Designing a nanobody against an Acetobacter YraN family protein

How does a binder cover a greasy surface that has a charge in its midst? This site on the YraN family protein from Acetobacter sets a glutamate among helical leucines and alanine, bordered by loops and a strand. Nonpolar groups gain from being shielded from water, while a carboxylate pays for losing it.

The target sequence is: MQRTSHLASRSERGRIAWQSGVNAESVAEQALLSHGWTILLRRARTPAGEIDLVALKDGRLSFIEVKKRQTHTLAVQSISERQRIRIMNGAELLLASHPQWDYDSVAFDVIVVDASNTARRIRDVFWQS

The starting nanobody is: QVQLQESGGGLVQAGGSLRLSCAASGSIFSFRSVGWYRQAPGKEREFVAAILITGPPYYADSVKGRFTISRDNAKNTVYLQMNSLKPEDTAVYYCAVFNVRSPSTAYWGQGTQVTVSS

Structure prediction before any mutation:
């Protein structure tokens, strides 16, 4: 069934494909850690939806959506109004359930991870209705 | 300038029920969430439940299925229905309002005592 030189070649390609299929959330998390962020929560579930990452740096508490794209050229433009409401509602529930968190401000960010596993953070400044 | 006042606390036997109320003086429209918290002697304040203006309620695991949070916008009031009470539910219960954008604008009530006897 198995185990020809073709399968060995496929094993090598599989390893390359595995690299390109590395979990985008793990890449985003490592990028945040390398830039001095503290990760407070991962894949936080709320009745309003799941928040991919919650991180803190220098008093800034960021609620982060991670997106995997072929390249960064499909810039994450505006998050749709429905998505923004969902993310904001989830963040409010997480803030309410973690009154011990010590922060000065809240941000809503997107991290885009491309096919080369390079992460880029995009800040979103439109979080108030 | 929101003032919150809790009421409905008291002494109740284990297995019993109480309904707490959190009445707001001032516009609660400035806040998207209202939460209930509790603090037992010698312990840190802990989350119990929260409700959004237009969203689903959220509960701590320790009270899920026994407590229900609800709101009456016409009365500017949030409720916590507590059923199947246990001695470990004994605490001072606080309500609070938060704004996700500005945490320094959180407002807390003064608390109401709930005591659950065996």

All structures and binding effects here are model predictions, and experiments might tell a different story.

1. What does Ser33→Val do in the binder's CDR1, where serine only grazes target Glu92? The design is predicted to bind better, and Val33 is carried forward. Valine rests against Glu92, probably covering the hydrocarbon part of that side chain more fully than a small, polar serine can.

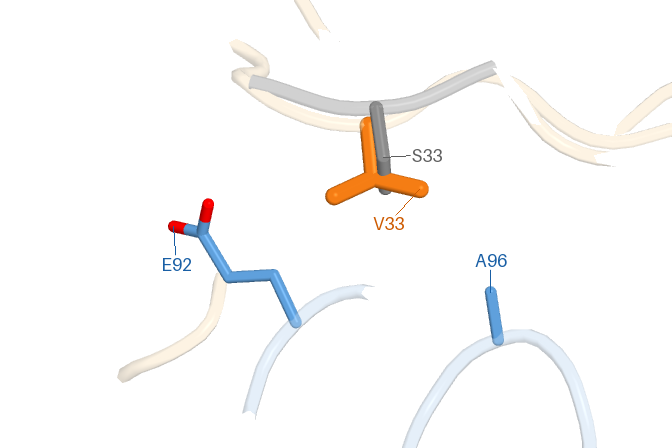
Ser33→Val is shown near target Glu92 and Ala96, with the old side chain gray, the new one orange and target residues blue. Each close-up shows one of several predicted models, with close polar atoms joined by dashes; the description keeps to bonds found in a majority of the models.

2. Does Thr105→Arg matter, at a CDR3 position with no lasting target contact? Predicted binding is essentially unchanged, so threonine stays. Arginine finds no steady partner either, which suggests that its charge lies outside the interface.

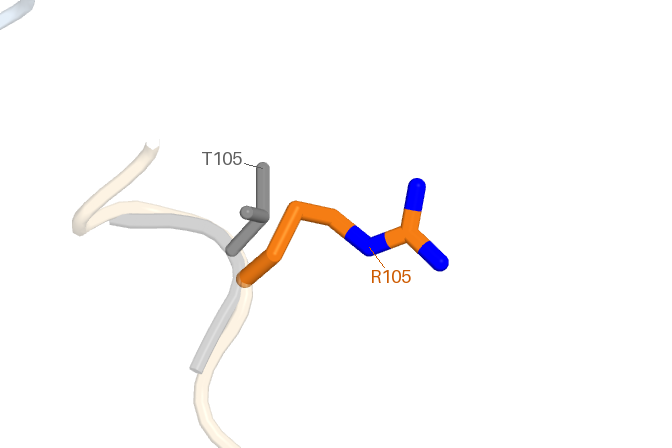
Thr105→Arg is shown, with no target residue near enough to draw.

3. What about Asn99→Ser, at another CDR3 residue without a steady hold on the target? The replacement is predicted to be tolerated, but brings no gain and is not kept. Serine is equally unengaged, and binder Leu52 loses contact with target Glu92 at no apparent net cost.

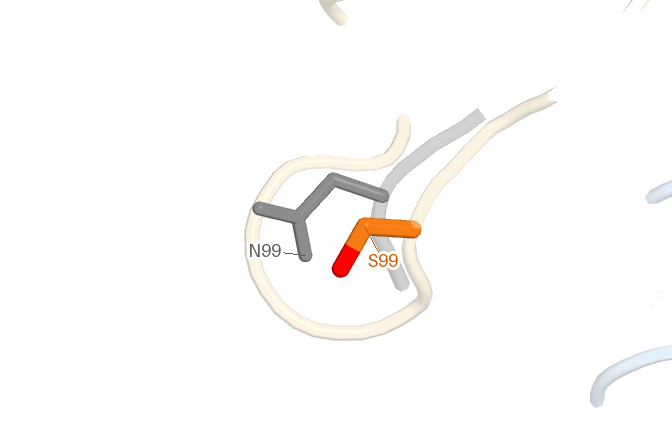
Asn99→Ser is shown, with the target beyond drawing range.

4. In CDR3, proline lies against target Tyr103 and Val106, so what follows from Pro103→Phe? The design is predicted to bind about as well, and proline remains. Phenylalanine keeps only Val106; perhaps its broad nonpolar face makes up for leaving the tyrosine.

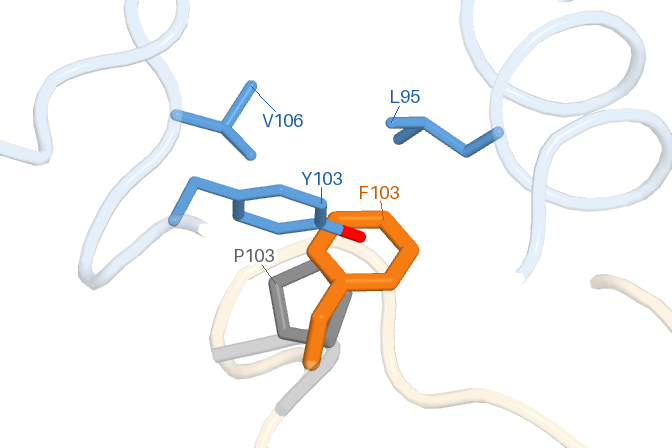
Pro103→Phe is shown beside target Leu95, Tyr103 and Val106.

5. How does Arg32→Thr/Pro103→Ile fare? The CDR1 arginine hydrogen-bonds to target Asn89 and lies along Glu92 in a salt bridge, while the proline meets target Tyr103 and Val106. The pair is predicted to be damaging and is dropped. Threonine touches and hydrogen-bonds to Glu92, and isoleucine retains only Tyr103. The lost salt bridge is a plausible cause, though neither replacement is tested alone.

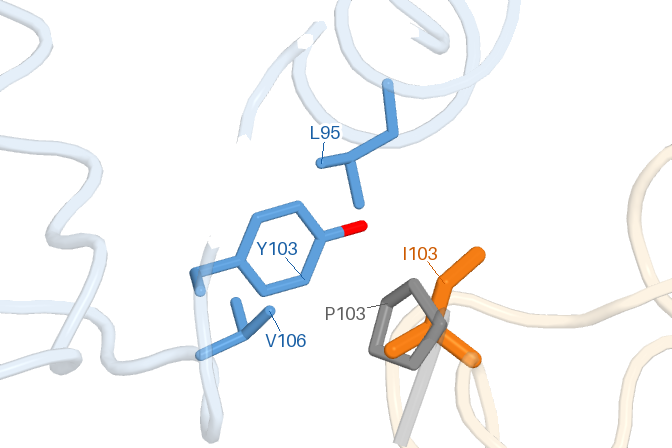
Pro103→Ile is shown with target Leu95, Tyr103 and Val106.

6. What happens with Val33→Ile, which adds a carbon to the CDR1 side chain resting on target Glu92? It is predicted to bind worse than the best design so far, so valine stays. Isoleucine reaches target Ala96 as well as Glu92, so lost contact cannot explain the result. The extra bulk may crowd the helix.

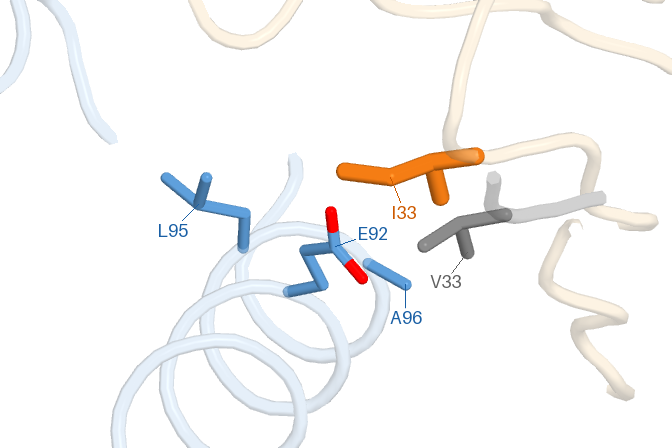
Val33→Ile is shown against target Glu92, Leu95 and Ala96.

7. Where does Leu52→Phe/Pro103→Leu lead? The CDR2 leucine sits against target Asn89, Glu92 and Leu93, and the proline against target Tyr103 and Val106. This design is predicted to bind far worse and is set aside. Phenylalanine keeps Glu92 and Leu93 but loses Asn89, while binder Leu103 trades both partners for target Ser105. An awkward ring, a shifted CDR3 or both could be responsible.

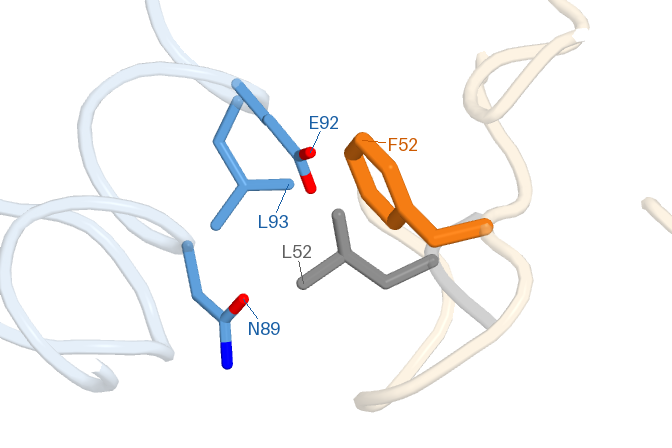
Leu52→Phe is shown beside target Asn89, Glu92 and Leu93.

8. What comes of Pro56→Gly/Pro103→Lys, when the first proline, in CDR2, touches target Pro47 and the second touches target Tyr103 and Val106? The combination is predicted to be damaging, and both prolines stay. Glycine makes no steady contact, and lysine lies against target Ser105 instead. Lost nonpolar packing and looser loops may both contribute.

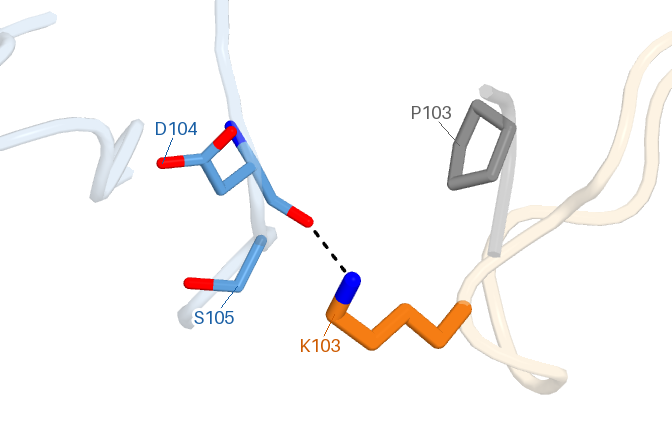
Pro103→Lys is shown near target Asp104 and Ser105, with the old binder overlaid on the new pose.

9. How does the site respond to Arg32→Glu, given the arginine's hydrogen bond to target Asn89 and its packing and salt bridge with Glu92? The variant is predicted to bind worse, so arginine is retained. Those interactions vanish, and the new carboxylate sits near Glu92, probably turning attraction into repulsion.

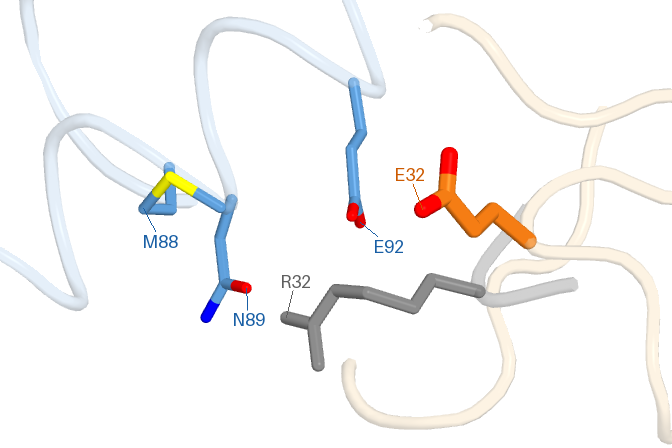
Arg32→Glu is shown with target Met88, Asn89 and Glu92.

10. What does Leu52→Val do, where leucine spans target Asn89, Glu92 and Leu93? It is predicted to be damaging and is not adopted. Valine reaches only Leu93, apparently too short to cover this stretch of helix. A new hydrogen bond from binder Thr54 to target Asn89 does not make up the difference.

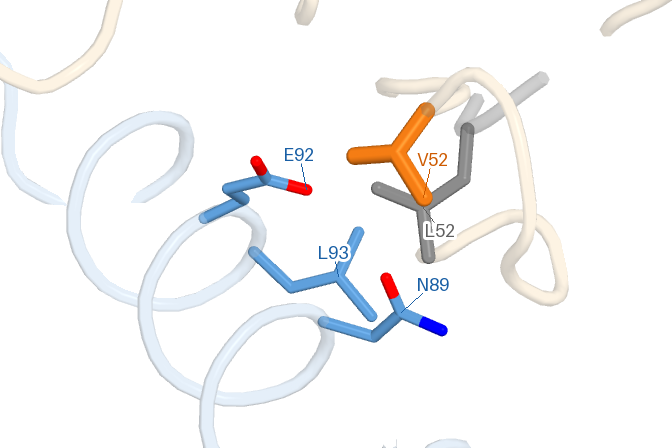
Leu52→Val is shown against target Asn89, Glu92 and Leu93.

11. And Arg32→Tyr/Arg101→Tyr? The first arginine engages target Asn89 and Glu92, while the second, in CDR3, just brushes target Asp104 and Trp127. The design is predicted to bind worse, and both arginines remain. Binder Tyr32 has no steady partner, and Tyr101 only skims Trp127. Losing the salt bridge again fits the outcome, although the CDR3 replacement may contribute.

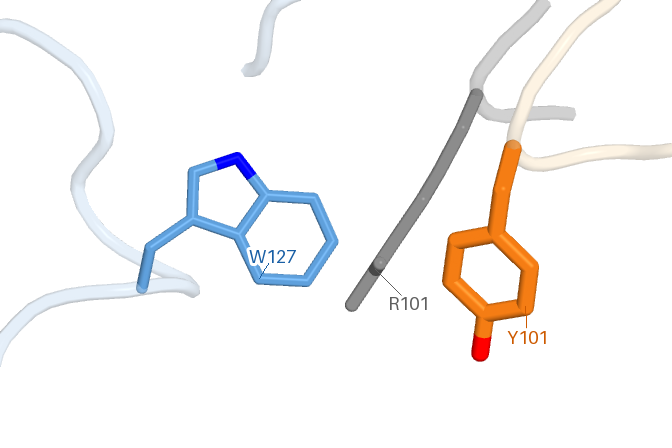
Arg101→Tyr is shown near target Trp127.

12. What should we expect from Tyr58→Arg/Pro103→Leu? The CDR2 tyrosine covers target Pro47, Leu93 and Ser97, and the proline meets target Tyr103 and Val106. The pair is predicted to be severely damaging and is discarded. Arginine still touches Pro47 and Leu93, and hydrogen-bonds to Ser97 and the backbone of target Arg45; leucine scarcely reaches Val106. Burying a charge may be costly, but Pro103→Leu also accompanies the steep fall in trial 7, so either could be at fault.

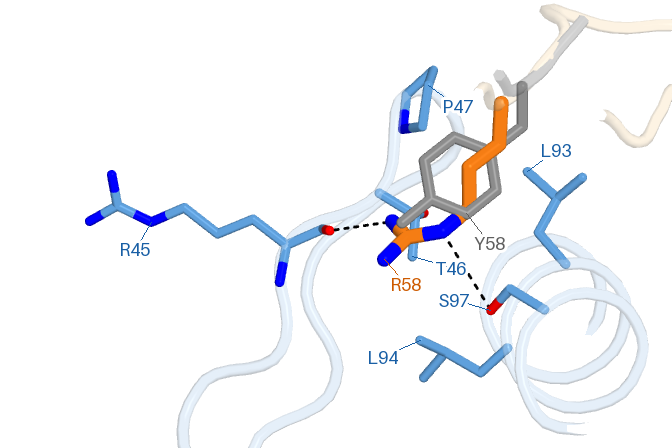
Tyr58→Arg is shown among target residues including Arg45, Pro47, Leu93 and Ser97.

13. How does Tyr58→Met fare on that same patch of target Pro47, Leu93 and Ser97? It is predicted to be advantageous, and Met58 joins Val33 in the best design so far. Methionine has the same partners, so the contacts alone do not explain the gain. Its flexible, nonpolar chain may settle more snugly than a rigid ring.

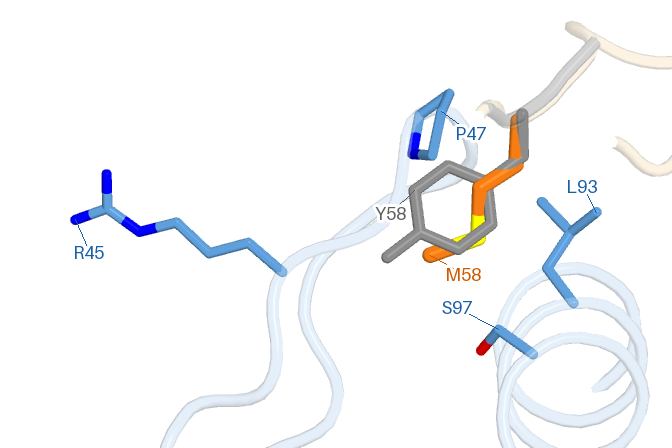
Tyr58→Met is shown with target Arg45, Pro47, Leu93 and Ser97.

14. What of Leu52→Ile/Pro56→Ile in CDR2, with leucine against target Asn89, Glu92 and Leu93, and proline now against target Pro47 and Ala48? The design is predicted to bind better, and both replacements are kept. Each isoleucine inherits its predecessor's partners. A closer nonpolar fit is a reasonable guess, but the credit cannot be divided between them.

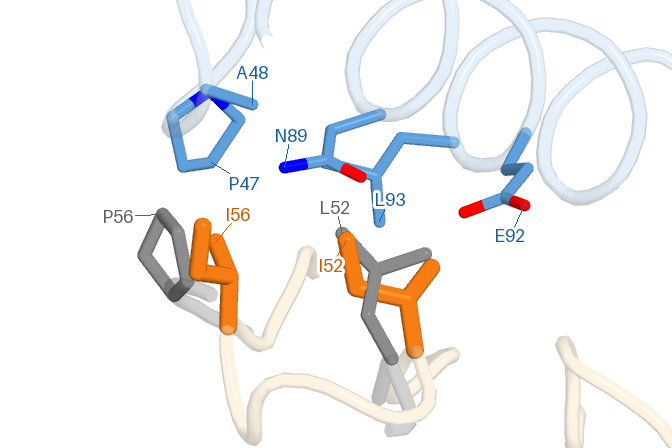
Leu52→Ile/Pro56→Ile is shown beside target Pro47, Ala48, Asn89, Glu92 and Leu93.

15. What changes with Val100→Leu, where the CDR3 valine nestles among target Glu92, Leu95, Val106 and Phe108? Predicted binding holds about level, so valine stays. Leucine gains target Met88 but gives up Val106. Binder Ile52 also loses target Glu92, and binder Phe98 loses target Leu95, so gains and losses may cancel.

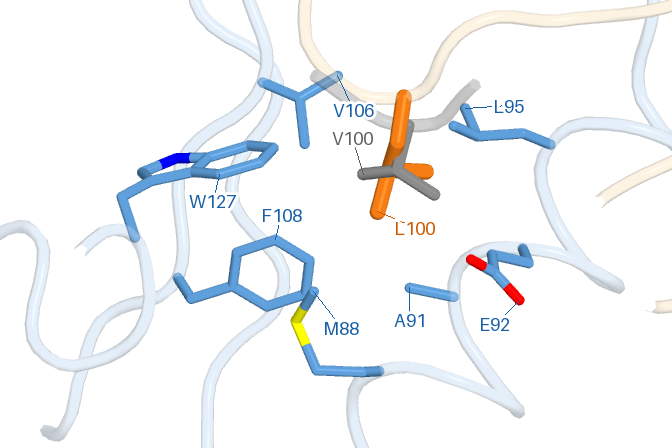
Val100→Leu is shown among target residues including Met88, Glu92, Leu95, Val106 and Phe108.

The best design overall carries Ser33→Val/Leu52→Ile/Pro56→Ile/Tyr58→Met. It is predicted to bind far better than the starting nanobody, with a confidently modelled interface.

Its sequence is: QVQLQESGGGLVQAGGSLRLSCAASGSIFSFRVVGWYRQAPGKEREFVAAIIITGIPMYADSVKGRFTISRDNAKNTVYLQMNSLKPEDTAVYYCAVFNVRSPSTAYWGQGTQVTVSS

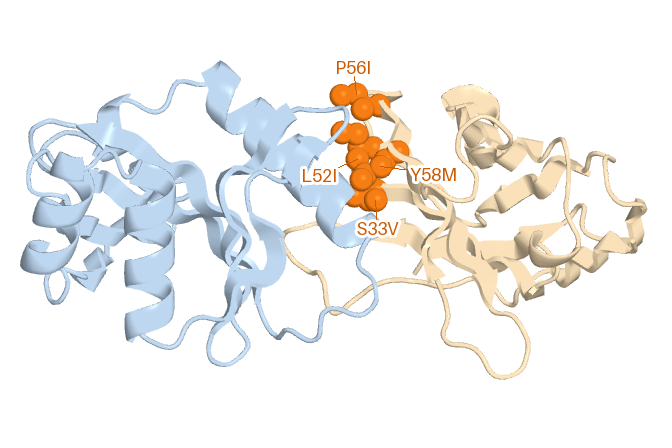
The whole final complex is shown with the target pale blue, the binder pale orange and side chains that differ from the start as orange spheres.

What, then, does this target want from a binder? The predictions favor a positive partner for target Glu92, supplied by binder Arg32, amid closely fitted nonpolar side chains. On the binder, that means valine at 33, isoleucines together at 52 and 56, and methionine at 58, covering the target's helix and the loop around its Pro47. In CDR3, valine or leucine at 100 and proline or phenylalanine at 103 extend the packing to the target's strand. Binder Phe98 and the framework residues Tyr37 and Phe47 gather around target Ala96, with Tyr37 hydrogen-bonding to its backbone, though no trial tests them.

The predictions argue against reversing the charge at binder position 32, enlarging Val33 to isoleucine or shortening residue 52 to valine. Paired replacements cast less certain doubt on neutral residues at 32, a ring at 52, glycine at 56, arginine at 58 and leucine at 103. The replacements at 99 and 105, which make no steady contact, offer no predicted gain, and an added contact or hydrogen bond elsewhere does not guarantee one.